Engineer: The target is a bacterial STAS/SEC14 domain-containing protein: MPITYRVDAGEALILTTATGTLSDDDILAHKRALLDDPSVVPGMAELSDVRGVTELAVTTDGIRMFTSFDRTNARPDGRLAIVASEDFTFGTARMYQMGGAEDNVGVFRTVEEARDWLGLPTTE

The starting antibody Fv is: VH: QVQLVQSGAEVKKPGSSVKVSCKASGGNFDRYAIIWVRQAPGQGLEWMGRILPASGITNYAQKFQGRVTITADKSTTTAYMELSSLRSEDTAVYYCARSDIESHDWGLDDWGQGTLVTVSS VL: DIQMTQSPSTLSASVGDRVTITCRASQSISSWLAWYQQKPGKAPKLLIYKASSLQSGVPSRFSGSGSGTEFTLTISSLQPDDFATYYCQQDLFIPETFGQGTKLEIK

This is the structural model for those sequences.
């Protein structure tokens, strides 16, 4: 499974990790699964660590679908912080952010920056 | 396997409300999404809304927003759909259906038998 | 909301025929499409999920294909039990909209 996640109830946070080859369908399936997870509540933030991704099979059409999904199905108050240390993943995440999600999607190179943006403690 | 049994047919006057029950047996109710779908006579299927019984999270189609309330009681493994301000065009068979959220299939693989609601003067 | 359009609205066929029903989405839904069979007075029954996966207990003469915006349900050799109405449904976006249905009748 190229995407895995857990819910940290203590921080009200979804912690997502992506590794290996990441495709449009992997991301859509993840997003859809979050809608059905009873431990994921409205307004819950997500921190998505994509530093382990070695290959992107994400397309321009896929990014359009992610944006459409977010507008249609998204948790209205939840924020998504994406941590991407490599340029190819960082650049792709920025395309997604700029596709109409600037207020609710943040793109960072470190976990510490992402946590700060989400309003979470960074000293741990 | 999973069985969904719905409450019986109802005849209602315009302006009133109806509450249809959907009792699930078999499987794990906390792992379901319960979806409500209606079908007017001679017409197709219309998605109304859904609930995740484990959390109580609901989603409603915009057409029904403000008139529909979907709830679940985990202790009796029963979901409910209440539709208010009934009109004649609300005459339909109302179905509950379930999706197994653990399997990531999202298809509606079990359906209740349907509940006919007739709205007439 | 995503509109799902089926064609044809009505199809007449004989036992043994190969039939194909199509479903078109108003925007891409990738592979998140299900097919249902409904007989008069009965609840719908899931046939196909995720565009091409056969539900347990469904005969292998049923198959699904497609991705993006165009999808097909095929019955390879029509049986008497297959005369029914068929619906597609997208299940990626909420509301999870249905097509208007295709009625399959005896010729």
């Amino acid at each position: 499974m190229p995407i895995t996640y857990r819910v940290d109830a203590g921080e009200a946070l979804i912690l997502t990790t992506a590794t290996g080859t990441l495709s449009d369908d992997d991301i859509l399936a993840h997003k859809r699964a979050l809608l059905d997870d009873p431990s994921v509540v409205p307004g819950m933030a997500e921190l998505s660590d994509v530093r382990g991704v070695t290959e992107l099979a994400v397309t321009t059409d896929g990014i359009r679908m992610f944006t459409s999904f977010d507008r249609t199905n998204a948790r209205p108050d939840g924020r998504l912080a994406i941590v991407a240390s490599e340029d190819f993943t960082f650049g792709t995440a920025r395309m997604y952010q700029m596709g109409g999600a600037e207020d609710n999607v943040g793109v960072f190179r470190t976990v510490e920056e992402a946590r700060d943006w989400l309003g979470l403690p960074t000293t741990e | 396997q999973v069985q969904l049994v719905q409450s019986g047919a109802e005849v209602k006057k315009p302006g009133s409300s109806v509450k249809v029950s959907c009792k699930a047996s078999g499987g794990n109710f906390d792992r379901y999404a319960i979806i409500w779908v209606r079908q007017a006579p001679g017409q197709g299927l219309e998605w109304m809304g859904r609930i995740l019984p484990a959390s109580g999270i609901t989603n409603y189609a915009q057409k029904f927003q403000g008139r529909v309330t979907i709830t679940a009681d985990k202790s009796t493994t029963t979901a409910y759909m209440e539709l208010s301000s009934l009109r004649s065009e609300d005459t339909a068979v109302y179905y509950c259906a379930r999706s197994d959220i653990e399997s990531h299939d999202w298809g509606l693989d079990d359906w209740g038998q349907g509940t006919l609601v007739t709205v007439s003067s | 909301d995503i509109q799902m359009t089926q064609s044809p609205s009505t199809l007449s066929a004989s036992v043994g025929d190969r039939v194909t029903i199509t479903c078109r989405a108003s925007q891409s839904i990738s592979s998140w499409l299900a097919w249902y069979q409904q007989k008069p007075g009965k609840a719908p029954k899931l046939l196909i999920y995720k565009a091409s996966s056969l539900q347990s207990g469904v005969p292998s003469r049923f198959s699904g294909s497609g991705s993006g915006t165009e999808f097909t349900l095929t019955i390879s050799s029509l049986q008497p039990d297959d005369f029914a109405t068929y619906y597609c449904q997208q299940d990626l976006f909420i509301p999870e909209t249905f097509g208007q249905g295709t009625k399959l009748e005896i010729k």

Where do they meet?

Analyst: On a mostly helical surface spanning target D25 to D36 and M65 to N73, plus the loop around P38. H: and L: mark the antibody's heavy and light chains, each numbered sequentially, and unprefixed residues are the target's. All structures and effects on binding here are computed, not measured.

Engineer: Round one is H:R50W + H:S55K. H:R50 sits near R32, salt-bridges D36 and hydrogen-bonds to the L35 backbone, while H:S55 rests against P38.

Analyst: The variant ranks far lower, and the start remains the incumbent. No reliable pose emerges. Tryptophan cannot replace arginine's charge, a plausible cause, though the lysine may contribute.

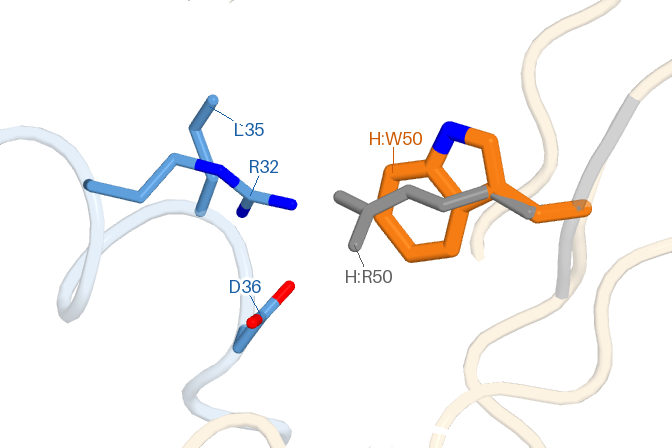
H:R50W laid onto the earlier pose near R32, L35 and D36, with the old side chain gray, the new one orange and target residues blue. The close-ups each come from a single predicted structure, whose polar contacts are dashed; the text goes by what most predictions agree on, which may be fewer bonds.

Engineer: What about H:R31N + L:D91T? H:R31 has no lasting target contact, and L:D91 hydrogen-bonds to R32 through its backbone.

Analyst: The pair is expected to enhance affinity and becomes the incumbent. H:N31 also stays clear of the target and L:T91 keeps the backbone bond, so contacts don't explain the gain.

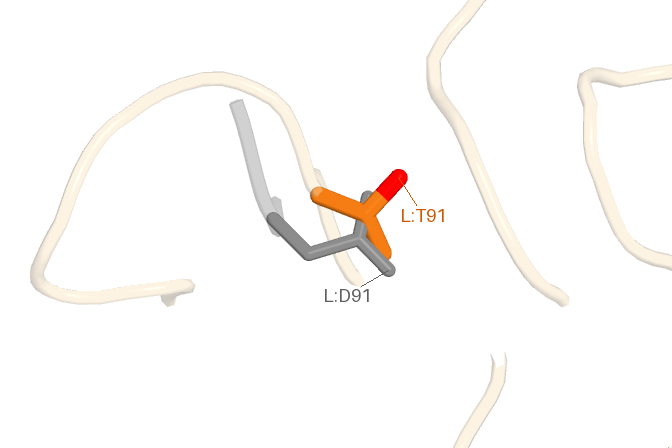
L:D91T, with no target residue close enough to be drawn.

Engineer: Next is H:S55P + L:Q27K, changing the serine beside P38 and a glutamine that hydrogen-bonds to S68.

Analyst: This is expected to be a much weaker binder, and is dropped. Its placement is too uncertain to read contacts. Proline may distort CDR-H2, or lysine may serve S68 poorly.

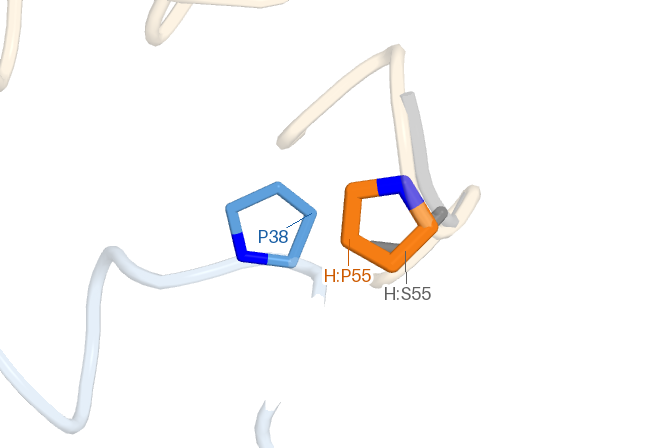
H:S55P laid onto the earlier pose beside P38.

Engineer: And L:L92F + L:F93S? In CDR-L3, L:L92 touches F69 and makes a backbone bond to N73, while L:F93 covers S68, F69 and T72.

Analyst: It is far inferior by the score, again without a dependable pose. Moving the aromatic ring one position along probably disrupts the fit around F69.

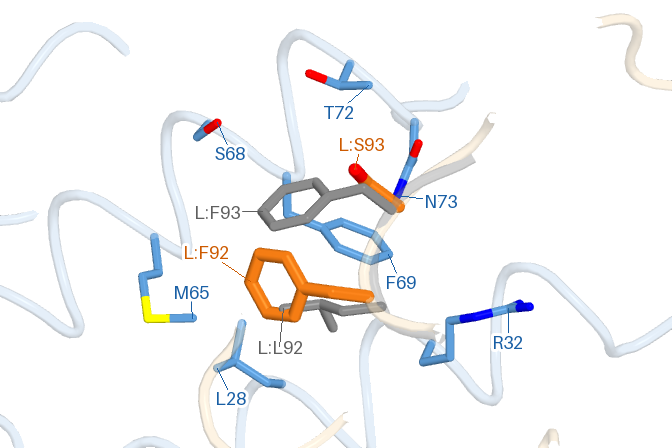
L:L92F + L:F93S laid onto the earlier pose near S68, F69, T72 and N73.

Engineer: How does H:I101L + L:S28T fare? H:I101 lies against D36 and P38, and L:S28 against M65.

Analyst: It ranks lower, so the incumbent stays. Both new residues keep those partners, and L:L92 adds a backbone bond to R32. The contacts offer no clear reason for the decline.

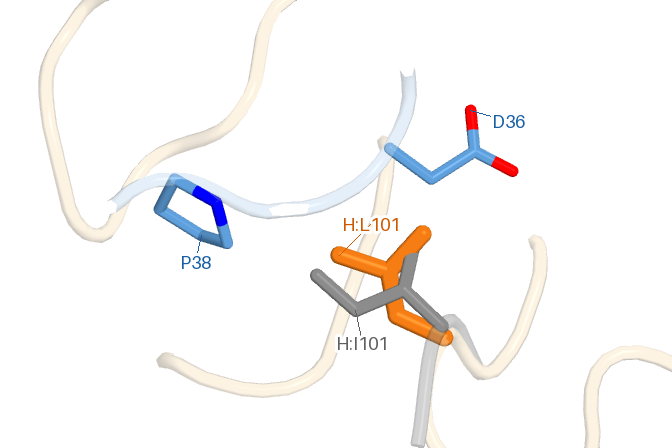
H:I101L beside D36 and P38.

Engineer: Then L:S30N + L:F93L, replacing a hydrogen-bond partner of D25 and the ring over S68, F69 and T72.

Analyst: These are expected to reduce affinity and are not kept. L:N30 retains the bond and reaches M65, while L:L93 touches the same residues as before. Leucine may cover that helix less well than a flat ring.

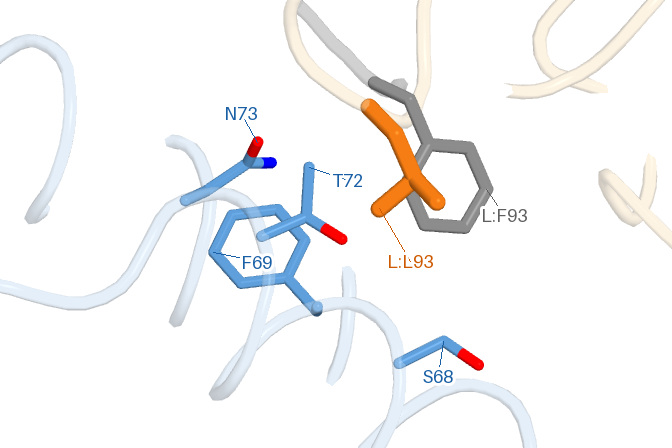
L:F93L near S68, F69, T72 and N73.

Engineer: What of L:F93W + L:E96D? That changes the same ring, plus a glutamate salt-bridged to R32.

Analyst: The design ranks far below the incumbent. Both residues keep their partners, and contacts form elsewhere with A29 and R32, but H:R50 loses its bond to L35 and L:Q27 its bond to S68. The larger ring or shorter acid may pull the interface out of alignment.

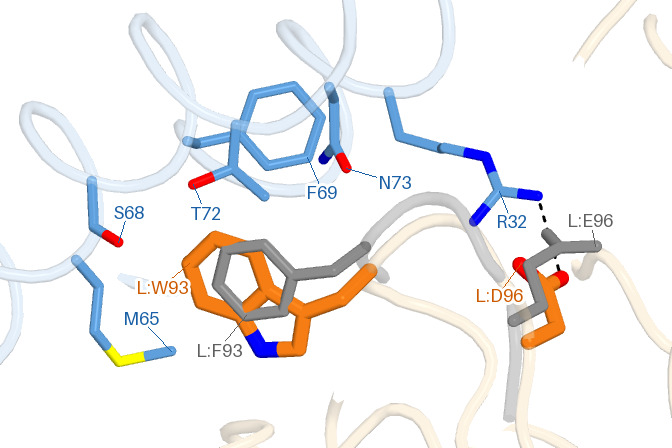
L:F93W + L:E96D near R32, S68, F69 and T72.

Engineer: Round eight is H:N31D + H:I101K. The asparagine has no stable contact, and the isoleucine touches D36 and P38.

Analyst: This is superior by the score, and both substitutions carry forward. Neither new residue holds a steady contact, but H:L52 now reaches P38 and L:L92 makes a backbone bond to R32. Lysine might suit the acidic surroundings of D36, although no salt bridge appears.

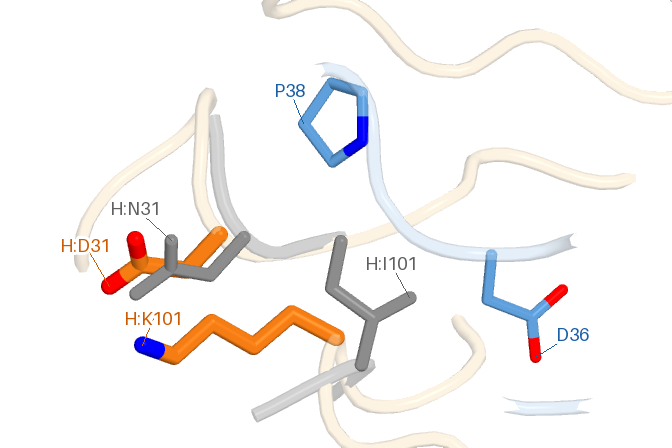
H:I101K + H:N31D, with D36 and P38 drawn.

Engineer: And H:D31N + H:H104Q? The aspartate is off the interface, while the histidine leans on A29.

Analyst: Predicted affinity is essentially unchanged, so the incumbent stands. The A29 contact and L:L92's bond to R32 both disappear, suggesting that neither is essential.

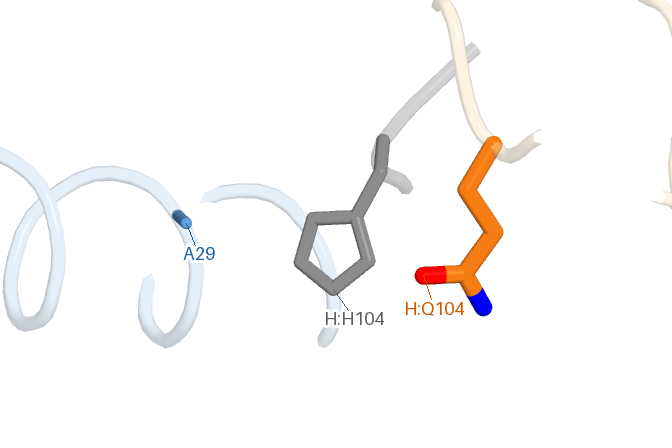
H:H104Q near A29.

Engineer: Next, L:T91I + L:E96D. Both old residues engage R32, by backbone bond and salt bridge respectively.

Analyst: The result is inferior by the score and is set aside. Both interactions persist, so contacts leave the loss unexplained.

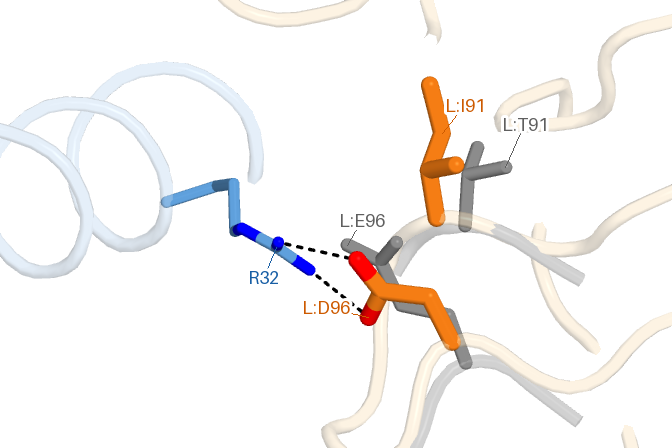
L:T91I + L:E96D beside R32.

Engineer: What about H:I57T + L:E96L? H:I57 only grazes V40, V41 and P42, and L:E96 pairs with R32.

Analyst: It is expected to be a weaker binder, and the incumbent holds. H:T57 has no steady contact, and L:L96 just brushes R32. L:L92 also loses its bond to R32 and L:I94 its contact with L35, so leucine may be disturbing its own loop.

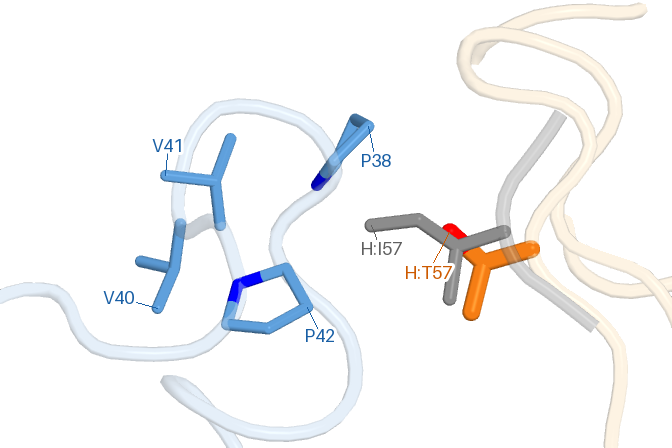
H:I57T near P38, V40, V41 and P42.

Engineer: Then H:S103A + L:E96D, changing a serine without lasting contact and, again, the glutamate facing R32.

Analyst: This ranks lower and is discarded. H:A103 stays off the target, and the salt bridge survives. Every pair containing L:E96D has lost ground, which hints that the shorter acid fits poorly, though it never appears alone.

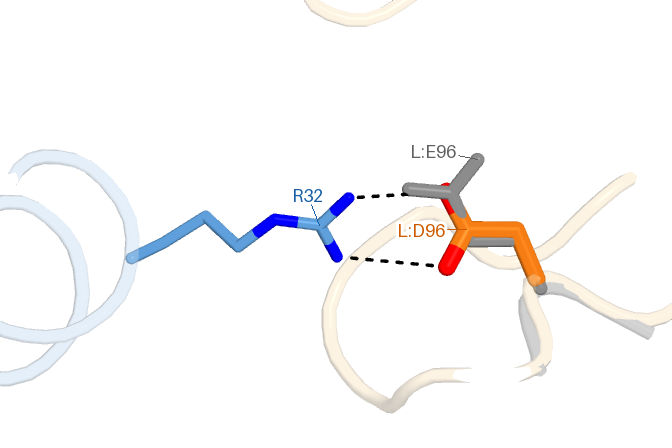
L:E96D beside R32.

Engineer: How about H:S103H + H:H104N, at that serine and the histidine against A29?

Analyst: The design ranks about level with the incumbent, which stays. H:H103 makes no stable contact, and H:N104 only skims D36. This stretch of CDR-H3 seems tolerant.

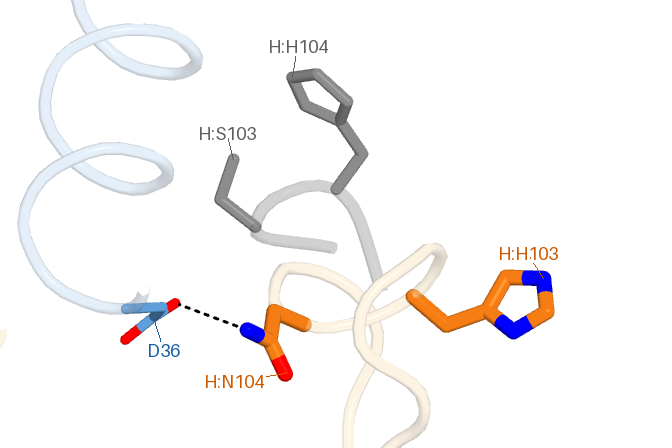
H:H104N + H:S103H near D36, with the old binder laid onto the new pose.

Engineer: Round fourteen is H:D31N + L:E96G. The aspartate has no steady partner, and the glutamate salt-bridges R32.

Analyst: The variant is expected to be a stronger binder and takes over as incumbent. Neither new residue contacts the target steadily. H:W106 gains a hydrogen bond to D36, while H:L52 leaves P38. Since H:D31N was part of a neutral pair earlier, glycine is the likelier cause. It may give the loops room or flexibility that glutamate, aspartate and leucine do not.

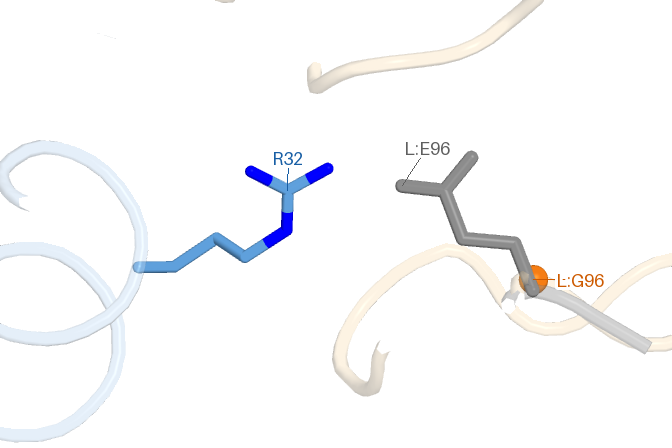
L:E96G near R32.

Engineer: And L:S30N + L:I94S? L:S30 bonds to D25, while L:I94 nestles against R32 and L35 with a backbone bond to N73.

Analyst: They are expected to reduce affinity sharply and are not kept. L:N30 holds D25 and adds M65, but L:S94 moves to T72 and N73. Despite new contacts nearby, H:R50 gives up L35 and D36, bonding to N73 instead. The earlier pair with L:S30N cost less, so I suspect the loss of isoleucine's hydrophobic bulk.

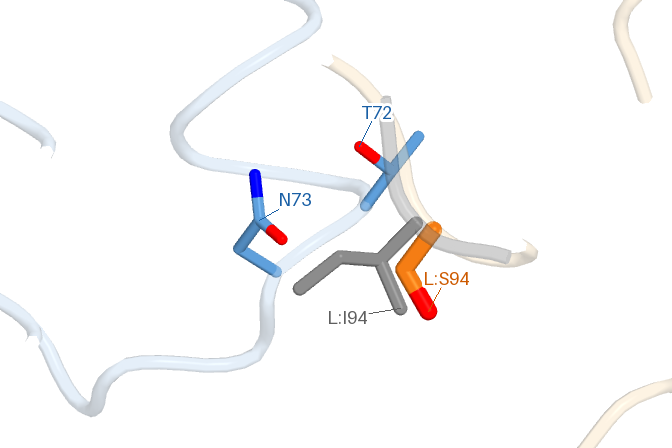
L:I94S near T72 and N73, with the old binder laid onto the new pose.

Engineer: What about H:L52V + L:S28D? The leucine lies against D36 and the serine against M65.

Analyst: The pair is far inferior by the score, leaving the incumbent in place. Both contacts remain, but L:D28 sits near the like-charged D61, and H:R50 loses its bond to L35. Repulsion is a plausible cause, and the shorter valine may share the blame.

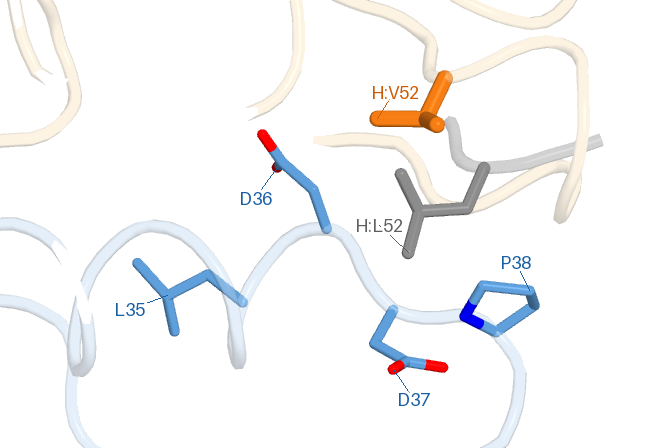
H:L52V near L35, D36, D37 and P38.

Engineer: Then L:W32Q + L:F93V. The tryptophan spans D25, L28 and A29, and the phenylalanine covers S68 and F69.

Analyst: It ranks much lower and is dropped. The pose shifts, with L:Q32 touching L28 and bonding to R32, and L:V93 meeting F69, T72 and N73. H:I57 picks up D36 and P38, but H:R50 lets go of L35 and H:A54 of P38. The two rings probably help seat the antibody across the helices.

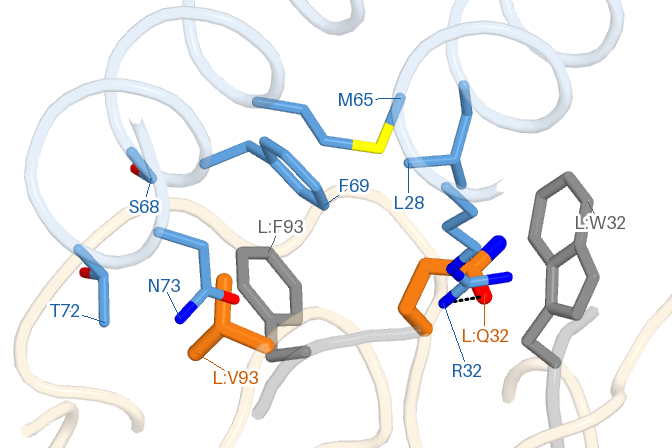
L:F93V + L:W32Q near L28, R32, S68 and F69.

Engineer: Which design is best overall?

Analyst: The one from round fourteen, carrying H:R31N + H:I101K + L:D91T + L:E96G. It ranks far above the start, with a confidently predicted interface: VH: QVQLVQSGAEVKKPGSSVKVSCKASGGNFDNYAIIWVRQAPGQGLEWMGRILPASGITNYAQKFQGRVTITADKSTTTAYMELSSLRSEDTAVYYCARSDKESHDWGLDDWGQGTLVTVSS VL: DIQMTQSPSTLSASVGDRVTITCRASQSISSWLAWYQQKPGKAPKLLIYKASSLQSGVPSRFSGSGSGTEFTLTISSLQPDDFATYYCQQTLFIPGTFGQGTKLEIK

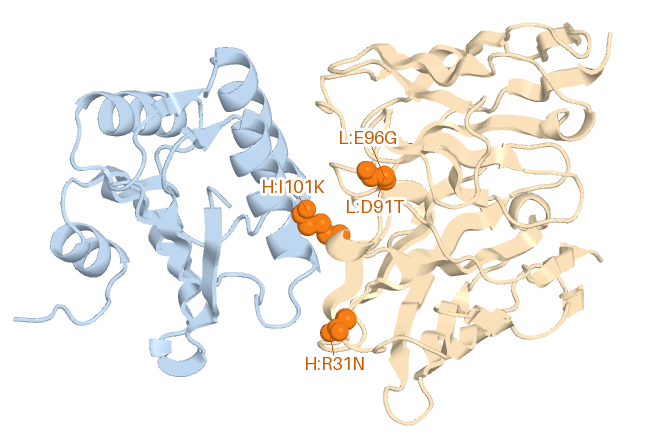
The final complex, with the target pale blue, the binder pale orange and side chains that differ from the start as orange spheres.

Engineer: So what does this target want from a binder?

Analyst: The predictions favor arginine at H:50 to engage D36 and the L35 backbone, supported by H:W106 and H:L52 at D36, with small H:A54 and H:S55 against P38. On the light chain they favor aromatic L:W32 over D25, L28 and A29, L:L92 and L:F93 against F69, and hydrophobic L:I94 against R32 and L35. Neutral polar L:Q27 and L:S30 supply hydrogen bonds to S68 and D25. R32 appears well served by backbone bonds from L:T91 and L:L92, so glycine can replace the salt-bridging acid at L:96, and lysine is accepted at H:101.

They argue against replacing H:R50, H:S55, L:W32, L:F93 or L:I94 with the residues tried, and against aspartate at L:96 or at L:28 near D61. Because every substitution comes in a pair, these preferences for individual positions remain inferences.